Student: The target is superoxide dismutase [Cu-Zn] from Rhabditida.

Target sequence: MIFFGTVALLLISSFDAVESQRAVAVLRGNGGLNGTVWFLPSQQGGRITVKADIRGLRPNARHGFHIHQLGDLTNGCTSAGPHYNPAGNTHGGPSDTVRHVGDLGNIQANSLGVARFWLRDNLVMTGGMQSIIGRAVVLHANVDDLGRGTGAQREESLRTGNAGARIACGVIGIAS

Starting minibinder: MKFKTFEELRFAFNEQAEEVFEKKGFSEEVIILLVEKFFDLMDENDIPKNGILYIDEDGFKISELL

This is the structural model for those sequences.
Amino acid sequence: MIFFGTVALLLISSFDAVESQRAVAVLRGNGGLNGTVWFLPSQQGGRITVKADIRGLRPNARHGFHIHQLGDLTNGCTSAGPHYNPAGNTHGGPSDTVRHVGDLGNIQANSLGVARFWLRDNLVMTGGMQSIIGRAVVLHANVDDLGRGTGAQREESLRTGNAGARIACGVIGIAS
Amino acid sequence: MKFKTFEELRFAFNEQAEEVFEKKGFSEEVIILLVEKFFDLMDENDIPKNGILYIDEDGFKISELL
Repeated sequence: MIFFGTVALLLISSFDAVESQRAVAVLRGNGGLNGTVWFLPSQQGGRITVKADIRGLRPNARHGFHIHQLGDLTNGCTSAGPHYNPAGNTHGGPSDTVRHVGDLGNIQANSLGVARFWLRDNLVMTGGMQSIIGRAVVLHANVDDLGRGTGAQREESLRTGNAGARIACGVIGIAS
Repeated sequence: MKFKTFEELRFAFNEQAEEVFEKKGFSEEVIILLVEKFFDLMDENDIPKNGILYIDEDGFKISELL
């Protein structure tokens, strides 16, 4: 057992260099909407801190906040594709077991139209096969219903949370 | 002492954060260290939380949003 542990430790250290990669997206939208979203891996691994400063929002409004599959902004935020969903799950909130990897829930602007916040997530990664590097952050016009829509809204709820139009986005790039 | 809920931890932590800022200054480096410590304390106290921690308009305060 000791010999197996020693070999596994050496191999693990050889493959872990990418897990600590910091990343950033610069969000741009219409009407002065802008911001930065940092992805800061924890020192212990397995978790990521998302730090954001987003301005130019409607005061007190809530907005769906997601990572989308593609960093393709050739047709504005529409070309970024769907929520990043490598596991093939339905849409949910960040606290749900069943969710897209990109499902980071809602953010809220204060009375000055500013959202400055930190959150922690245990699915978003900046390394390995499911890395978010090169994908996009997208901010939505409406509140994400977290997969809890009913009636006529249920089908769309399980796809997007009925969050509506994409009002700002940015490619997730490597940061120092 | 072990905290049972997010609210108990948040309230106690915000008071101690003010002392840290008085001694070390209000800077992003100190904020990041405090945020990391808060998450560690949540884990140590078995407080499940995925979600958003906000900076208050009047300074650093841990708050909970849905």

Tutor: All the structures and binding effects here come from computation rather than measurement.

Student: What happens when the binder's Phe11 goes to Ile?

Tutor: Computed binding is about the same. Position 11 lies in the first helix, and neither side chain keeps a steady contact with the target, which probably explains the indifference. The starting sequence remains the working design.

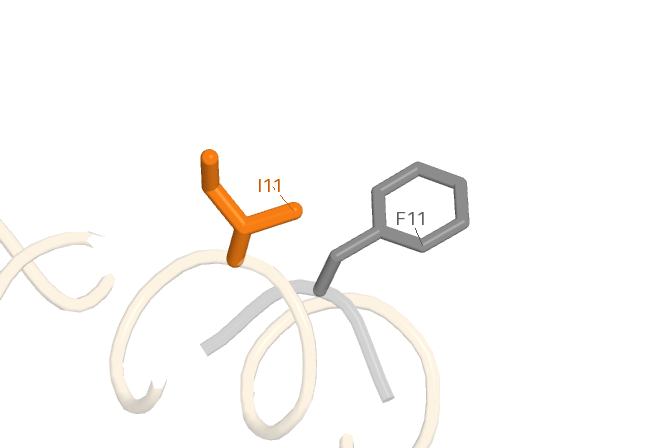
Phe11 to Ile, with no target residue near enough to draw; close-ups show the old side chain in gray, the new in orange and target residues in blue. Dashes in these pictures mark polar contacts in a single prediction; the text counts only contacts that most of the models share.

Student: And the same substitution in the second helix, Phe39 to Ile?

Tutor: The predicted effect is negative. Phe39 rests against the target's Leu119 and Arg120, with a backbone hydrogen bond to the latter. The variant cannot be placed reliably, so its contacts are unknown, but a shorter, branched side chain may cover that surface less well than a ring.

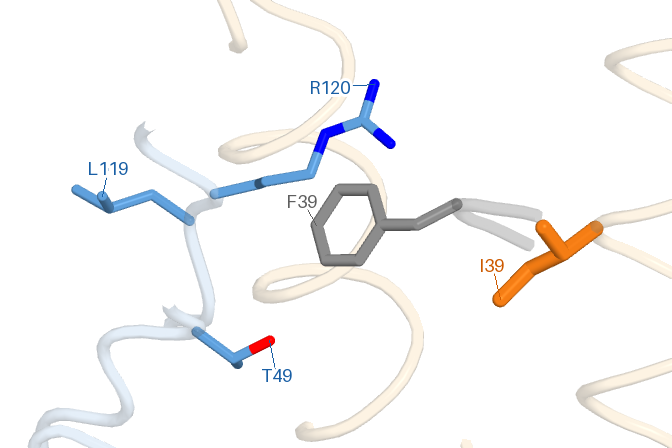
Phe39 to Ile, overlaid on the earlier pose, with target Thr49, Leu119 and Arg120.

Student: What about Ile52 to Met, in the binder's first strand?

Tutor: The score hardly moves. Met keeps Ile's packing against the target's Phe117 and Leu119 and also reaches its Asn106, while the binder's Leu53 loses its packing on target Trp118. Gain and loss may cancel, and Ile stays for now.

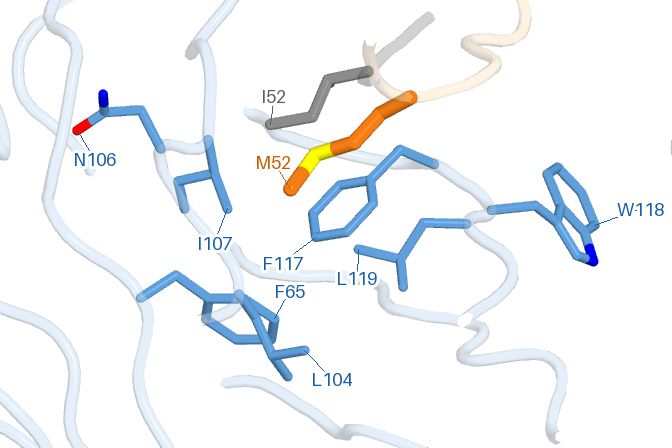
Ile52 to Met, with target residues including Asn106, Phe117 and Leu119.

Student: Suppose Ile52 goes to Ala, together with Leu65 to Gln?

Tutor: Computed binding goes up, and this becomes the working design. Ala52 gives up Ile's packing and only grazes the target's Trp118 and Leu119. In the binder's tail, Leu65 lay against target Gln108, whereas Gln65 lies against the target's Pro94 and Leu119 and hydrogen bonds to its Leu104 backbone. The binder's Leu66 also gains backbone bonds with target Asn106. A smaller residue at 52 may make room for the tail, though this variant cannot divide the credit.

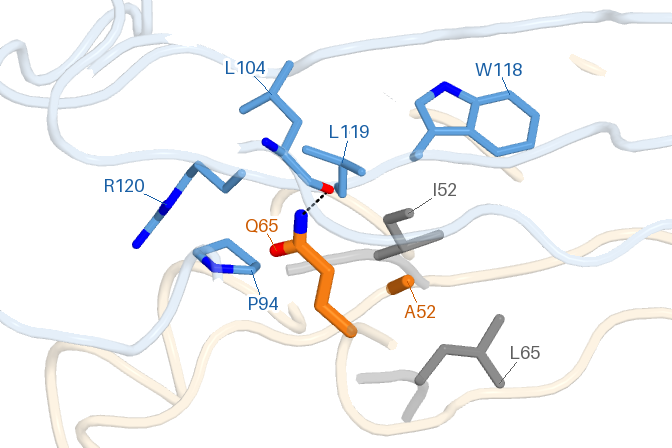
Ile52 to Ala and Leu65 to Gln, with the old binder overlaid on the new pose, near target Pro94, Leu104, Trp118 and Leu119.

Student: How does Asn50 to Lys do?

Tutor: It is inferior by the score. Asn50, in the first strand, hydrogen bonds with the target's loop at Pro94 and Ser95, while Lys merely brushes Ser95. The binder shifts, and its Gln65 trades the bond to target Leu104 for one to Asn106 and leaves Leu119. In this setting Lys seems to find no partner to replace Asn's bonds.

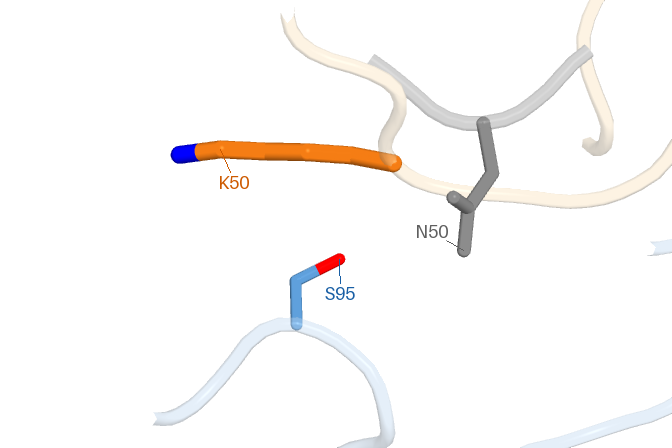
Asn50 to Lys, with the old binder overlaid on the new pose, beside target Ser95.

Student: And next door, Lys49 to Arg?

Tutor: Computed binding goes down. Both versions of this loop residue only skim the target's Ser95, so local contacts do not explain it. Elsewhere, the binder's Asp40 gains a salt bridge with target Arg120, but its Gln65 loses hold of target Pro94 and Leu104, which may matter more.

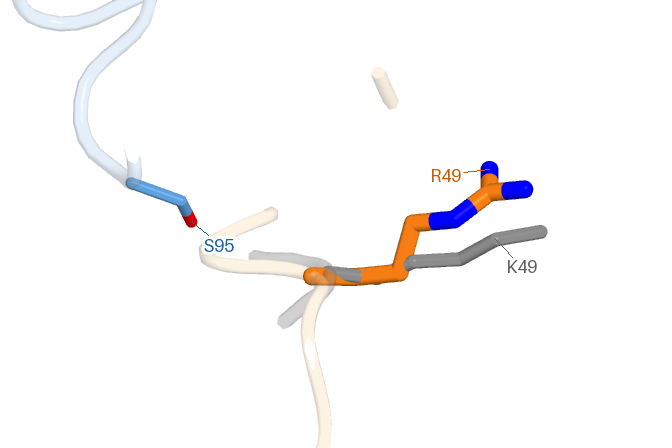
Lys49 to Arg, with the old binder overlaid on the new pose, beside target Ser95.

Student: What comes of Glu28 to Asn with Leu53 to Met?

Tutor: The predicted effect is strongly negative, and no dependable arrangement of the complex emerges. Glu28, in the second helix, forms a salt bridge with the target's Lys51, which neutral Asn cannot do. Leu53 pairs its backbone with target Trp118, and a more flexible side chain might unsettle that strand. Either substitution could be responsible.

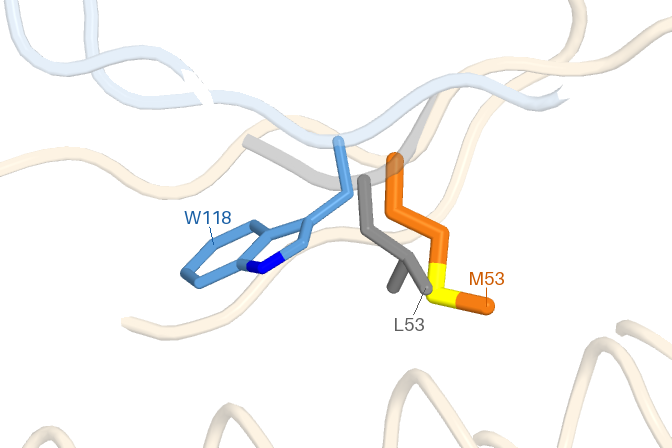
Leu53 to Met, one of the paired substitutions, with target Trp118.

Student: How about Val35 to Gly with Asn50 to Asp?

Tutor: This variant is inferior by the score, and its placement is uncertain too. Gly removes the side chain that sits against the target's Trp118, and it tends to destabilize helices. Asp puts a negative charge where Asn bonded to the target's Pro94 and Ser95. Their effects cannot be separated.

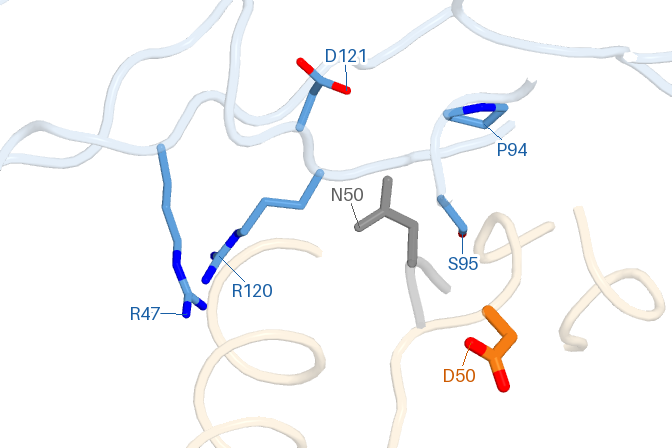
Asn50 to Asp, one of the paired substitutions, with target residues including Pro94, Ser95 and Asp121.

Student: What does Leu66 to Ala do, at the binder's very end?

Tutor: Computed binding drops. Leu66 nestles against the target's Arg62, Asn106 and Gln108 and makes backbone bonds with Asn106. Ala holds no lasting contact, the binder shifts, and its Asp43 loses a salt bridge with target Arg47. The larger side chain probably helps seat the tail so that its backbone can bond.

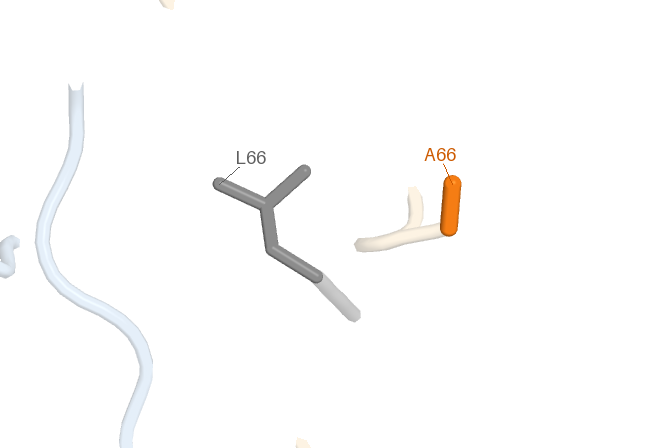
Leu66 to Ala, with the old binder overlaid on the new pose and no target residue near enough to draw.

Student: And Val35 to Ile with Leu53 to Phe?

Tutor: The predicted effect is negative. Ile35 still meets the target's Trp118, and Phe53 keeps the backbone pairing with it. The losses are in the binder's tail, where Gln65 leaves target Leu119, and Leu66 loses target Arg62 and its backbone pairing with Asn106. Extra bulk near Trp118 may disturb the fit further away.

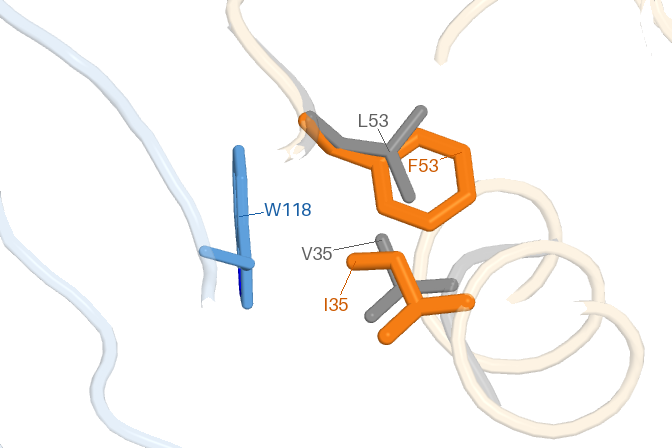
Val35 to Ile and Leu53 to Phe, with target Trp118.

Student: What does Val35 to Ile do alone?

Tutor: Computed binding goes down here as well, with no trustworthy placement on the target. So this substitution is unfavorable even without Phe53. Ile is just one carbon larger than Val, which suggests little spare room beside the target's Trp118.

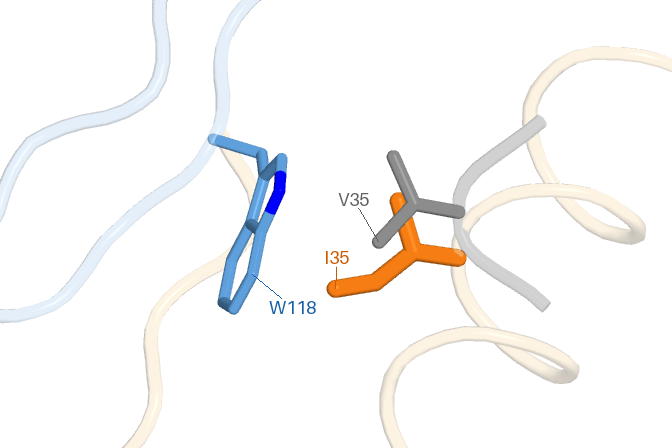
Val35 to Ile, with target Trp118.

Student: What about Gly51 to Ala?

Tutor: It is superior by the score and joins the working design. Like Gly, this strand residue has only glancing contact with the target's Trp118, Leu119 and Arg120. The binder's Gln65 gains a bond to the backbone of target Asn106, while its Leu66 loses some packing. These contacts do not clearly explain the gain; perhaps Ala steadies the strand by restricting its backbone.

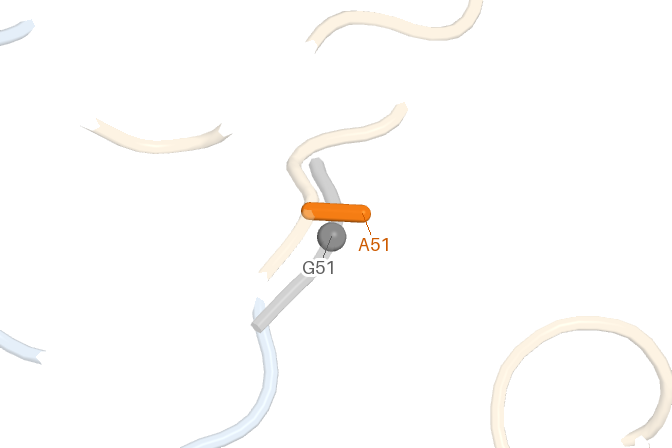
Gly51 to Ala, with no target residue near enough to draw.

Student: What if Gln65 goes back to Leu?

Tutor: The predicted effect is negative. Leu lies against the target's Leu119 and Pro94, but cannot make Gln's hydrogen bonds to the target backbone at Leu104 and Asn106. This isolates position 65 and suggests that the amide contributes something hydrophobic contact does not replace. Gln stays.

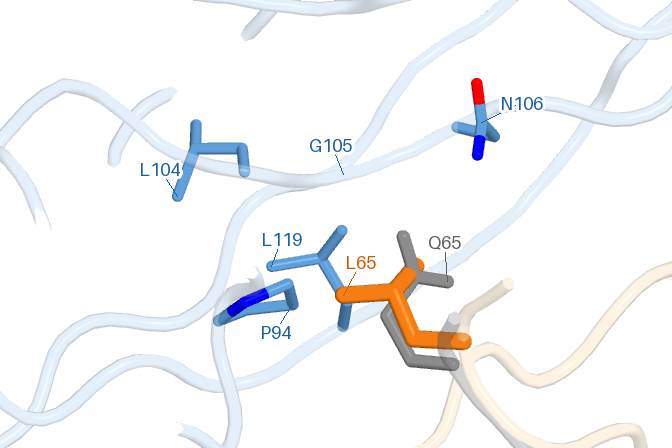
Gln65 to Leu, with target residues including Pro94, Leu104, Asn106 and Leu119.

Student: And Phe39 to Leu with Glu57 to Asp?

Tutor: Computed binding falls steeply. Leu39 retains contact with the target's Arg120 but loses its Leu119. In a binder loop, the shorter Asp57 lacks Glu's hydrogen bond to target Ser111 and just brushes Leu112. Both may contribute, though the earlier result with Ile39 makes the missing ring a plausible cause.

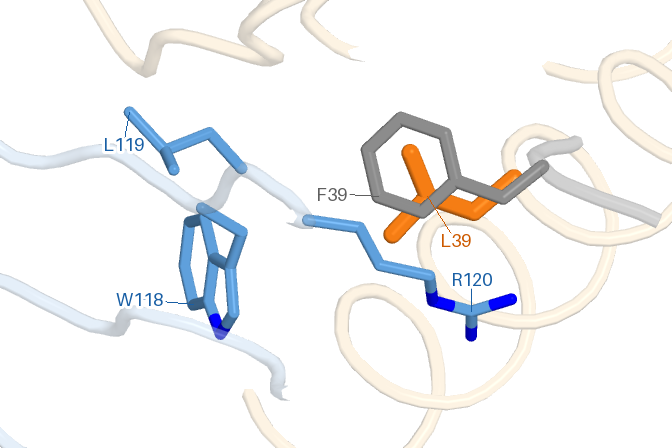
Phe39 to Leu, one of the paired substitutions, with target Trp118, Leu119 and Arg120.

Student: How does Asn50 to Lys fare on the present working design?

Tutor: The predicted effect is strongly positive, and Lys50 is carried forward. Asn was bonding to the target's Ser95 and the backbone of its Arg120. Lys instead lies along target Pro94, bonds to that residue's backbone and to Asn122, and forms a salt bridge with Asp121. This apparently outweighs the like charge of nearby target Arg99 and the loss of bonds from binder Glu57 to target Ser111 and binder Gln65 to target Asn106.

Student: Why does it differ from the earlier Lys50 variant?

Tutor: The sequences differ only at binder position 51, Gly then and Ala now. Ala may hold the strand so that Lys can reach its partners. A substitution's value can depend on its neighbor.

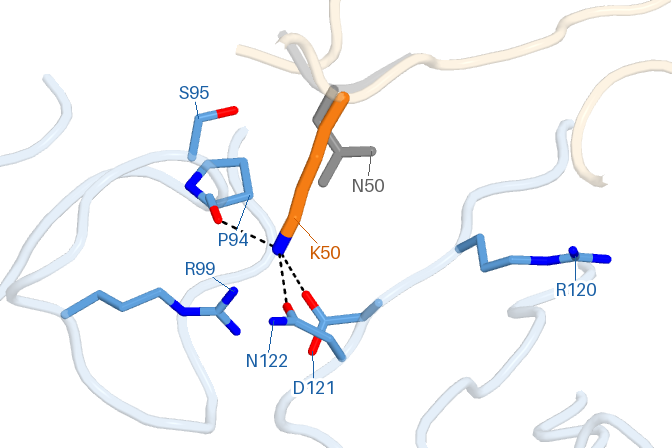
Asn50 to Lys, with target residues including Pro94, Arg99, Asp121 and Asn122.

Student: What happens with Val35 to Phe?

Tutor: It is far inferior by the score. Phe keeps Val's contact with the target's Trp118 and reaches its Leu119 too, while the binder's Asp43 loses packing against target Arg47. As with Ile, the likely trouble is crowding, so touching more of the target need not mean fitting it better.

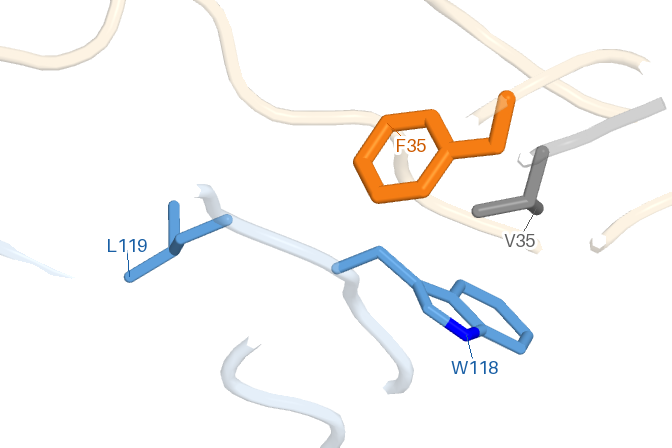
Val35 to Phe, with target Trp118 and Leu119.

Student: And Asp43 to Glu with Tyr54 to Thr?

Tutor: Computed binding is essentially unchanged, so the working design stands. In the second helix, Glu43 preserves Asp's salt bridges with the target's Arg47 and Arg120. In the strand, Thr54 still meets target Phe117 but gives up Tyr's packing and hydrogen bond at Gln108. New bonds from binder Glu36 to target Thr49 and binder Glu57 to target Ser111 may compensate.

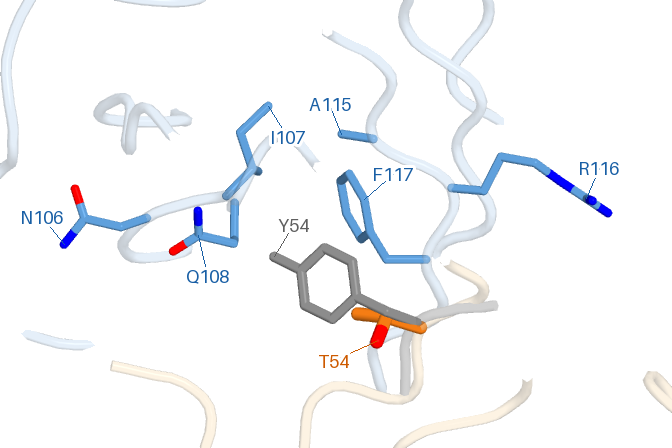
Tyr54 to Thr, one of the paired substitutions, with target residues including Gln108 and Phe117.

Student: What about Ile55 to Gln?

Tutor: Computed binding goes down sharply. Gln keeps this strand residue's backbone pairing with the target's Arg116 and its packing against Arg116 and Trp118, even adding a hydrogen bond to Arg116. The contacts therefore do not explain the drop. Burying a polar amide may be costly, and Ile is also better suited to strands.

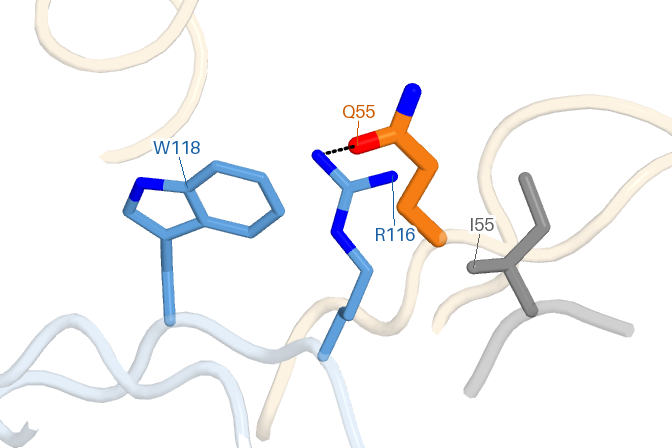
Ile55 to Gln, with target Arg116 and Trp118.

Student: Which design is best overall?

Tutor: The one combining Ile52 to Ala, Leu65 to Gln, Gly51 to Ala and Asn50 to Lys. It is far superior to the start by the score, and its interface is predicted with confidence.

Final sequence: MKFKTFEELRFAFNEQAEEVFEKKGFSEEVIILLVEKFFDLMDENDIPKKAALYIDEDGFKISEQL

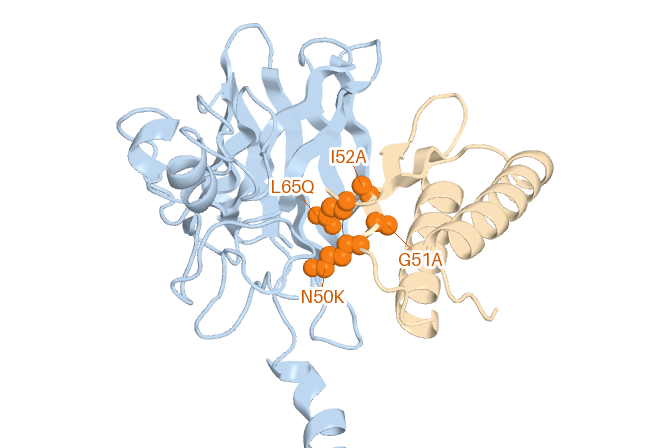
The final complex, with the target pale blue, the binder pale orange and the side chains that differ from the start as orange spheres.

Student: So what does this target want from a binder?

Tutor: The predictions favor a strand that pairs with the target's Arg116 and Trp118 through binder positions 55 and 53, with hydrophobic side chains gathered around Trp118: Ile31, Val35, Leu53 and Ile55. Val is preferred at 35, and the aromatic Phe39 covers the target's Leu119 and Arg120.

Around that core, the favored design sets binder Glu28 against target Lys51, and an acid at 43 against target Arg47 and Arg120. Binder Lys50 reaches target Asp121, but helps only with Ala51 beside it. Next to those sits the small Ala52, while the binder's tail uses Gln65 to bond to the target's backbone and Leu66 to settle at its Asn106.

The predictions argue against extra bulk at binder position 35, losing the ring at 39, Arg at 49, a polar amide at 55, and removing the amide at 65 or trimming the side chain at 66.